# Minibinder substitutions against a PAS domain S-box protein

The target is a PAS domain S-box protein from Shouchella clausii.

Target sequence: MYRIDLHGNIVDLNDKFMQVTGYKQEDALGKSILTYVQPDDHERLRWKLEQVKLTRRAHQCNQVRINHRYGDRVIVNCASVPIIIDNELVGITGYATNITKY

Starting binder: DNEDFDEQFEELFEEFEEIFEDMSEEDKKEMLREFMDFGQYFFRRLKKKGMLKDEKKFQRAVKEQRDLMKEVFGEDMADFFAAYMEILFKMDQ

Modelled complex:
Amino acid sequence: MYRIDLHGNIVDLNDKFMQVTGYKQEDALGKSILTYVQPDDHERLRWKLEQVKLTRRAHQCNQVRINHRYGDRVIVNCASVPIIIDNELVGITGYATNITKY
Amino acid sequence: DNEDFDEQFEELFEEFEEIFEDMSEEDKKEMLREFMDFGQYFFRRLKKKGMLKDEKKFQRAVKEQRDLMKEVFGEDMADFFAAYMEILFKMDQ
Repeated sequence: MYRIDLHGNIVDLNDKFMQVTGYKQEDALGKSILTYVQPDDHERLRWKLEQVKLTRRAHQCNQVRINHRYGDRVIVNCASVPIIIDNELVGITGYATNITKY
Repeated sequence: DNEDFDEQFEELFEEFEEIFEDMSEEDKKEMLREFMDFGQYFFRRLKKKGMLKDEKKFQRAVKEQRDLMKEVFGEDMADFFAAYMEILFKMDQ
């Protein structure tokens, strides 16, 4: 499970982030989520995150190619959910499923 | 204490263990722990906003977030989140 702010910057990651990508969690905090996404998927992912914000609904972005520090890229399906507190959108949380071997 | 957290986690896990038929037992437990971690985050944000002073405001905020999470994670995981939020509310009272 991941959490990003409204600008697309990483505010929380789980332990699986390093296990899957080879990048350290502590180095990823504060960076754009797009830093770890292959450029060809940037516009598609950016669009989906905007849809979460505009619609205040959950949205999926499938087959997103994630960079790996030491190896072959990782392919994930991402599902993003708005975090709403007192009618205010405060962030986005979600879950990425590793589908590289499927 | 980590041991007390683990006991509370095991009780919740037993209640919701059917959630992921195709997942290993270890993967199910890990996903549920991630939802508990998010629940703690969400609860702290509600507390900072003063929303715990009115039980109806708390319940409404949890239901709204649960319904959003249901769209992606399914009803069982959304219900797990809501059940954990009720536990946190009780403990805070």

Every structure and binding call here comes from prediction rather than measurement.

## 1. Positions 71 and 72

E to V at position 71 with V to T at position 72 — predicted call: worse. In the binder's third helix, E71 forms a salt bridge with target R57 and a hydrogen bond to the target's A58 backbone. Valine can make neither. T72 still rests on target A79 and V81 but leaves A58. The starting binder remains the parent sequence.

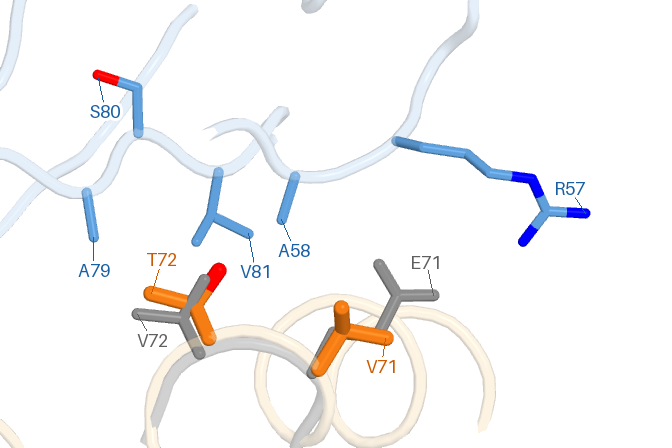
E to V at 71 and V to T at 72 near target R57, A58, A79 and V81, with old side chains gray, new ones orange and target residues blue. In every panel, a dashed line is a polar contact in that particular model; the text goes by what most predictions agree on, which may be fewer bonds.

## 2. Positions 38 and 42

The binder bearing F to M at position 38 and F to H at position 42 is predicted to engage the target far less tightly than the parent sequence does. These second-helix phenylalanines together cover target M1, I83, I85 and T93. The variant cannot be placed reliably, perhaps because flexible methionine and polar histidine cover that largely nonpolar patch poorly.

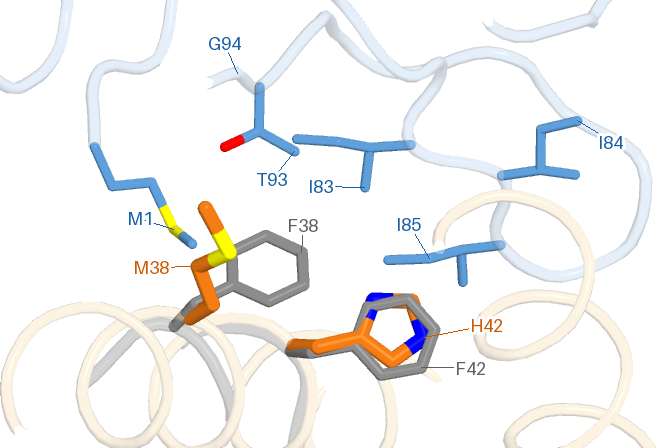
F to M at 38 and F to H at 42, laid onto the earlier design's pose beside target M1, I83, I85 and T93.

## 3. Positions 38, 71 and 73

Under F to R at position 38, E to T at position 71 and F to Y at position 73, the modelled interface becomes much weaker. Again the binding geometry is uncertain. Arginine would bring charge to the nonpolar site around target M1 and I83, and threonine cannot pair ionically with target R57. Binder F73, which lies on target Y95, also changes, so no single cause is established.

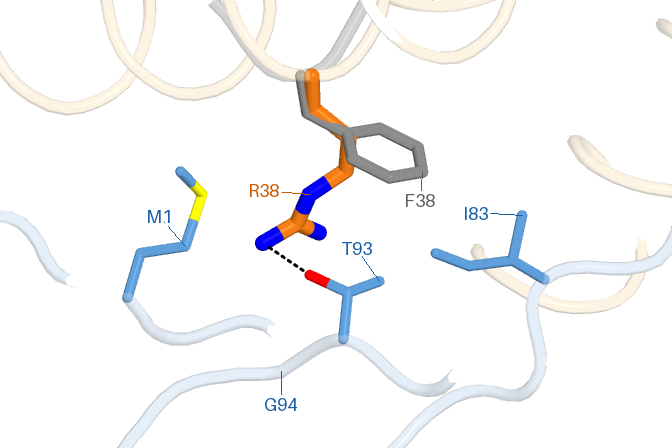
F to R at 38, with target M1, I83 and T93.

## 4. Positions 42, 71 and 73

Per the model, binding after F to W at position 42, E to K at position 71 and F to Y at position 73 moves downward. Binder W42 and Y73 gain hydrogen bonds to the target backbone at I84 and G94, respectively, though W42 leaves I83. K71 replaces the salt bridge with a like charge near target R57, which may outweigh those gains.

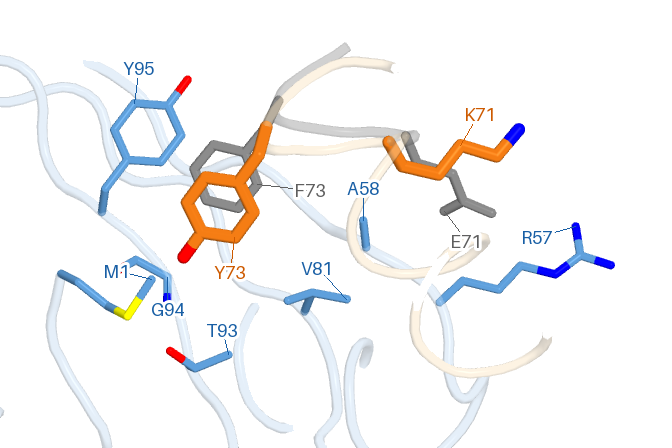
F to Y at 73 and E to K at 71, with target M1, R57, A58, G94 and Y95.

## 5. Positions 41 and 45

Following Y to W at position 41 and R to E at position 45, predicted binding is enhanced. W41 meets target R3 and I83 as tyrosine does, but with a broader ring, while E45 only grazes target I85. Binder K49 gains contact with target I85, and binder Q65 with I83. The larger aromatic face may help, though its effect is not isolated. This variant becomes the parent sequence.

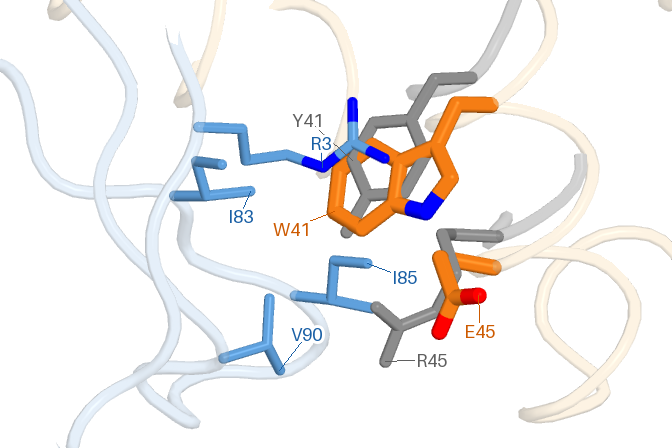
Y to W at 41 and R to E at 45, with target R3, I83 and I85.

## 6. Positions 30 and 69

E to I at position 30 with M to Q at position 69 — predicted call: worse. The binder loses E30's faint contact with target K16, and F73 slips off target G94. Like methionine, Q69 only brushes target V81. A polar amide may suit that nonpolar spot poorly, but such small contact changes explain little.

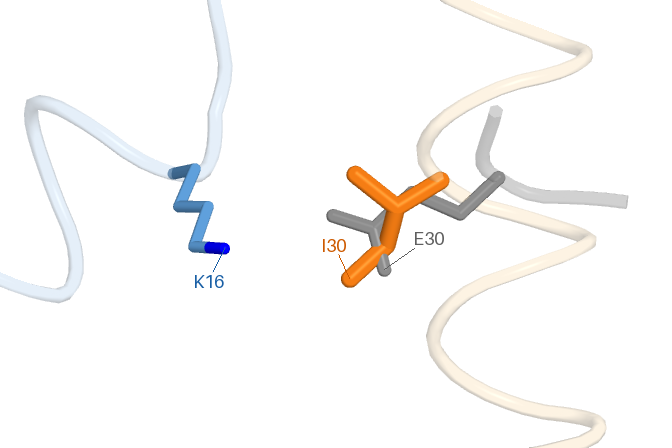
E to I at 30, with target K16.

## 7. Positions 34 and 49

The binder bearing E to A at position 34 and K to R at position 49 is expected to engage the target about as tightly as the parent sequence does. A34 still touches target M1 but gives up glutamate's hydrogen bonds to the M1 backbone and N14. R49 stays on target I85 and adds a salt bridge with target E88. Loss and gain may cancel, and neither substitution is kept.

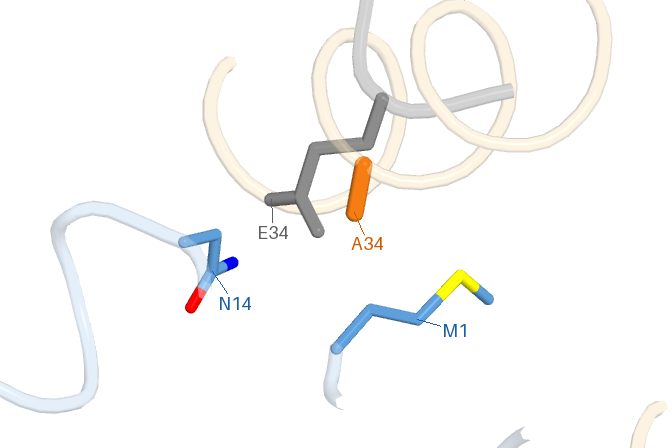
E to A at 34, with target M1 and N14.

## 8. Positions 30 and 65

Under E to A at position 30 and Q to Y at position 65, the predicted interface becomes much weaker. A30 loses only a marginal contact with target K16. Binder Q65, however, hydrogen-bonds to the target backbone at P82 and I84, an arrangement tyrosine cannot reproduce. Y65 instead lies on target V81 and I83 and bonds to T93, while binder L68 and E71 lose contacts. The bulky ring probably disturbs how the third helix sits.

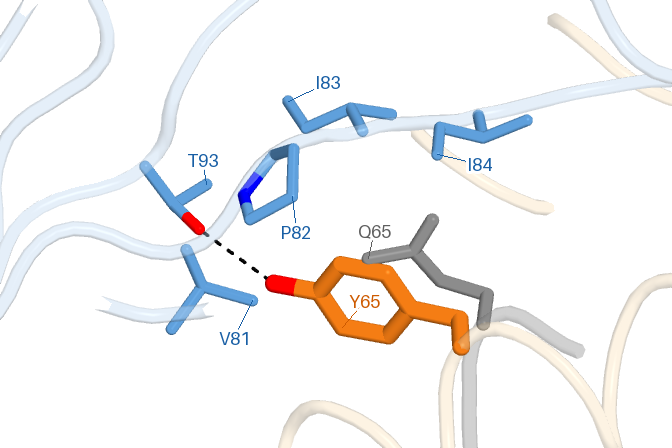
Q to Y at 65, with target V81, P82, I83, I84 and T93.

## 9. Positions 2, 49 and 61

Per the model, binding after N to S at position 2, K to R at position 49 and A to I at position 61 moves upward. Position 2 stays clear of the target, and R49 again pairs with target E88. I61 reaches target I85 and D86, which alanine does not, and binder K57 gains a salt bridge to D86. Fuller coverage of this strand end and loop plausibly helps. All three substitutions enter the parent sequence.

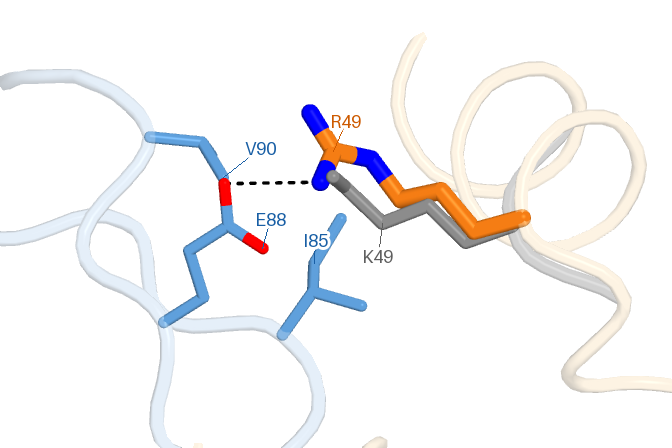
K to R at 49, with target I85, E88 and V90.

## 10. Positions 42 and 51

Following F to Y at position 42 and M to I at position 51, predicted binding is essentially unaltered. Y42 keeps its ring on target I83 and I85 and adds a hydrogen bond to the I84 backbone. In the binder's loop, I51 only skims target I85 and D86, where methionine rests on D86. Tyrosine appears tolerated, but the parent sequence stands.

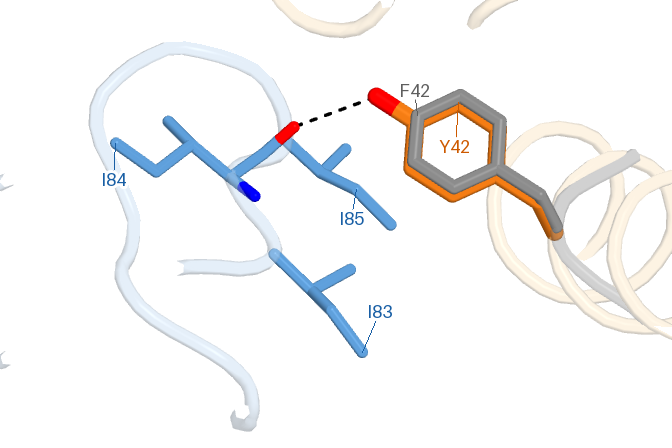
F to Y at 42, with target I83, I84 and I85.

## 11. Positions 34 and 71

E to M at position 34 with E to D at position 71 — predicted call: worse. M34 touches target M1, N14 and Y95 but lacks glutamate's hydrogen bonds. D71 keeps the negative charge yet loses both the salt bridge to target R57 and the bond to the A58 backbone, suggesting that reach matters as well as charge.

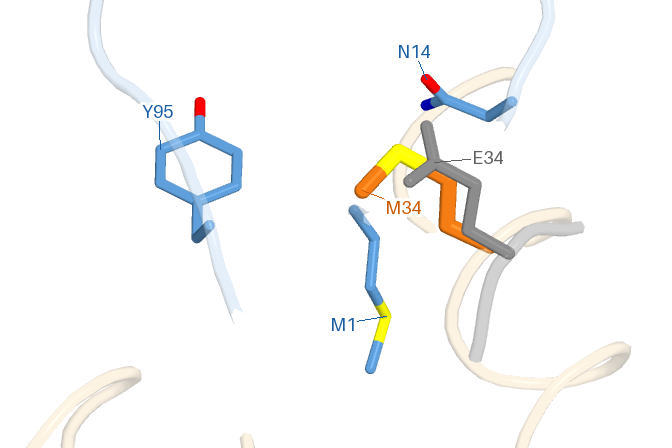
E to M at 34, with target M1, N14 and Y95.

## 12. Positions 49, 61 and 68

The binder bearing R to M at position 49, I to K at position 61 and L to M at position 68 is predicted to engage the target far less tightly than the parent sequence does. No dependable complex emerges. M49 cannot form the salt bridge with target E88, K61 would put charge beside target I85, and M68 replaces a branched side chain lying on target P82 and I84. Any of these could contribute.

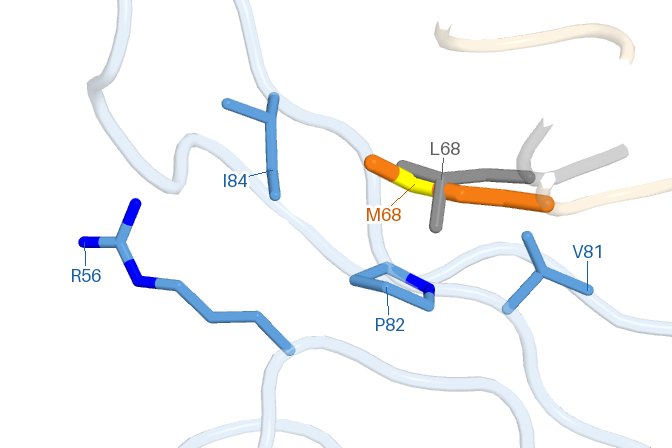
L to M at 68, with target V81, P82 and I84.

## 13. Positions 65, 68 and 72

Under Q to Y at position 65, L to I at position 68 and V to I at position 72, the modelled interface becomes much weaker. Y65 again forfeits the bonds to the target's P82 and I84 backbone, and I68 keeps P82 but loses I84. I72 shifts from target V81 and Y95 toward A58, H59 and Q60. Tyrosine at 65, shared with step 8, is the leading suspect.

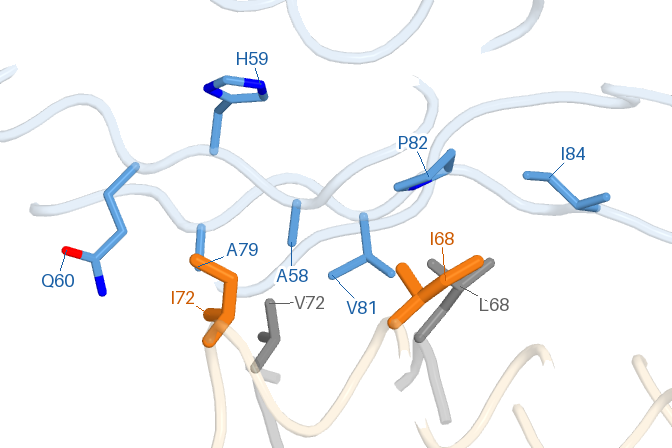
V to I at 72 and L to I at 68, with target A58, Q60, A79, V81, P82 and I84.

## 14. Positions 34, 41 and 42

Per the model, binding after E to L at position 34, W to D at position 41 and F to V at position 42 moves downward. L34 loses the hydrogen bonds to target M1 and N14. Binder D41 and D27 gain salt bridges with target R3 and K16, respectively, but binder E71 loses its own with R57. Neither D41 nor V42 covers target I83, and V42 hardly reaches I85. The new charge pairs seem a poor trade for two aromatic rings.

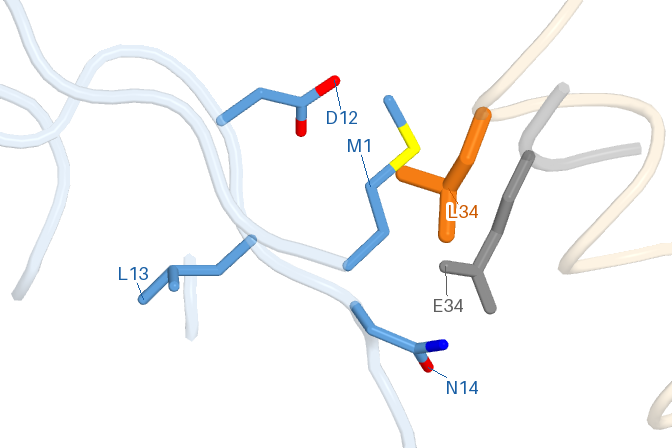
E to L at 34, with target M1 and N14.

## 15. Positions 69, 72 and 77

Following M to F at position 69, V to A at position 72 and M to V at position 77, predicted binding is enhanced. F69 settles on target V81 and T93, where methionine only brushes M1. A72 retreats to light contact around target A79 and V81, possibly making room for the ring, and position 77 stays off the interface. Binder M31, E45 and E64 gain contacts with target Y95, I85 and I84, respectively. This becomes the parent sequence.

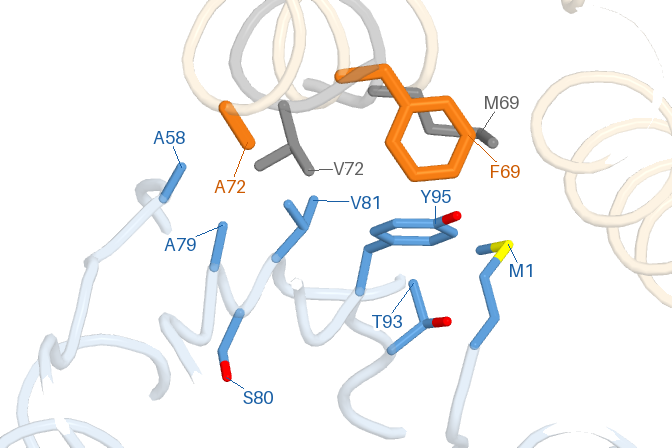
M to F at 69 and V to A at 72, with target M1, A79, V81, T93 and Y95.

## 16. Positions 35 and 61

F to Y at position 35 with I to V at position 61 — predicted call: worse. Y35 meets target M1 just as phenylalanine does, while the shorter V61 keeps target I85 but loses D86. The contacts just gained by binder M31, E45 and E64 also disappear. Reduced reach at 61 may be responsible, though the added hydroxyl at 35 cannot be excluded.

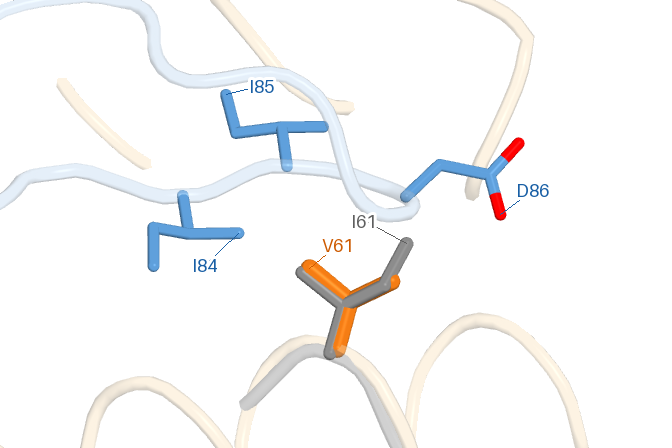
I to V at 61, with target I84, I85 and D86.

## 17. Positions 34, 68 and 73

The binder bearing E to Q at position 34, L to R at position 68 and F to D at position 73 is expected to engage the target less tightly than the parent sequence does. Q34 keeps the bond to the target's M1 backbone but not to N14. R68 trades target V81 for I84. D73 largely vacates target A79, V81 and Y95, a nonpolar surface that likely suits a ring better than a carboxylate.

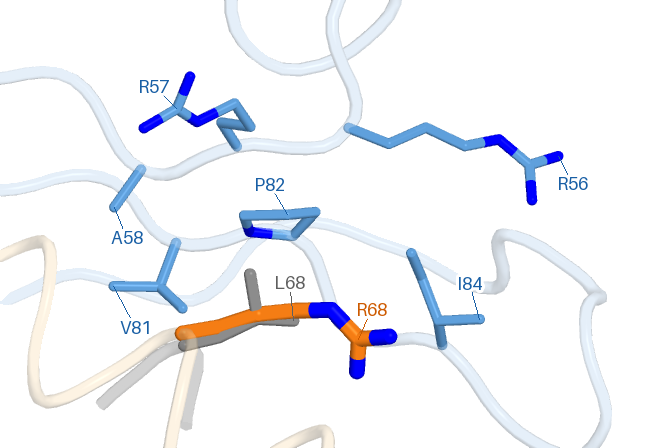
L to R at 68, with target V81, P82 and I84.

## 18. Positions 34, 71 and 72

Under E to Y at position 34, E to A at position 71 and A to E at position 72, the predicted interface becomes weaker. Y34 hydrogen-bonds to target T93 instead of M1 and N14, and binder F35 and F38 lose target M1, perhaps through crowding. A71 no longer holds the target at all. E72's new bond to target Q60 apparently cannot compensate.

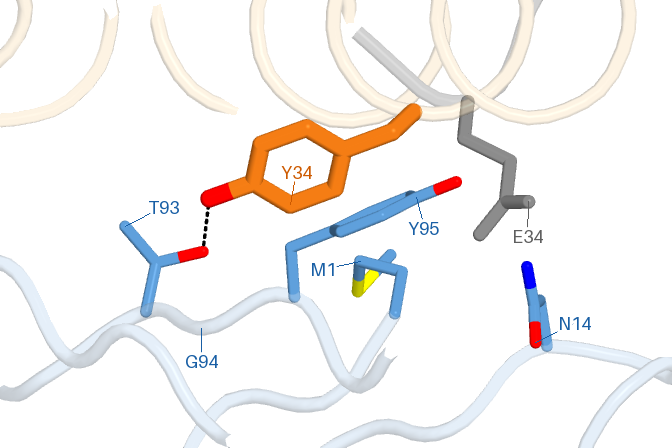
E to Y at 34, with target M1, N14, T93, G94 and Y95.

## 19. Positions 30, 51 and 54

Per the model, binding after E to D at position 30, M to L at position 51 and D to S at position 54 moves neither up nor down to any clear degree. D30 forms a salt bridge with target K16, L51 takes over methionine's contact with target D86, and position 54 stays away from the target. Binder I61 loses target I85, possibly offsetting the new bridge. The parent sequence stands.

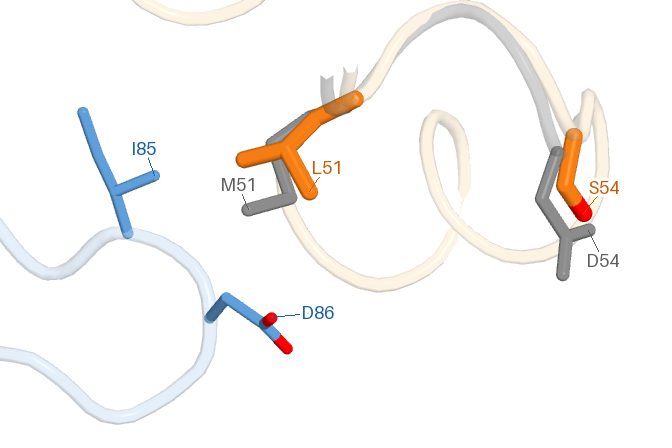
M to L at 51 and D to S at 54, with target I85 and D86.

## The resulting design

The best design is the step 15 variant, which also carries the substitutions from steps 5 and 9. It is predicted to bind far better than the starting binder, with a confidently modelled interface.

Final binder: DSEDFDEQFEELFEEFEEIFEDMSEEDKKEMLREFMDFGQWFFRELKKRGMLKDEKKFQRIVKEQRDLFKEAFGEDVADFFAAYMEILFKMDQ

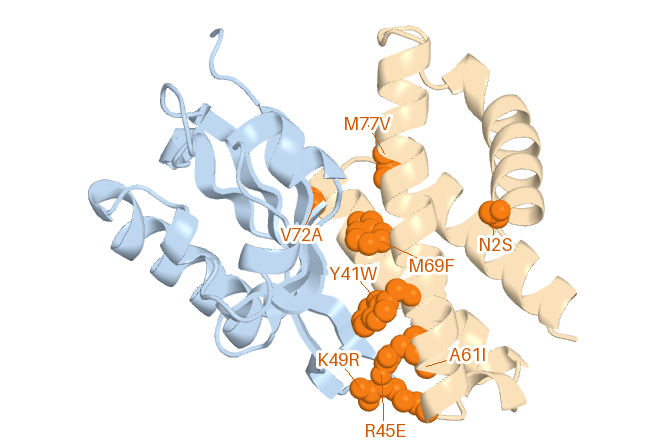
The whole final complex, with the target pale blue, the binder pale orange and side chains that differ from the start as orange spheres.

## What the predictions favor

The predictions favor broad nonpolar coverage of the target's strands, especially M1, V81, I83, I85, T93 and Y95. Binder F38, W41, F42, F69 and F73 provide it with aromatic rings, and tyrosine appears acceptable at 42. Leucine at 68 and isoleucine at 61 extend the coverage, while a small residue at 72 accompanies the ring at 69.

Among the binder's polar residues, they favor Q65 against the target's P82 and I84 backbone, and E71 against target R57 and the A58 backbone. Every variant replacing either fares worse. R49 and K57 complement target E88 and D86. Glutamate remains the preferred choice at 34, facing target M1 and N14, although alanine is tolerated alongside R49. Binder positions 30 and 51 look more permissive.

The predictions argue against tyrosine at 65, a shorter, neutral or positive side chain at 71, and small or charged replacements for the interface rings. Extra hydrogen bonds or salt bridges do not appear to repay lost packing. Because every step combines substitutions, these preferences for individual positions remain inferences.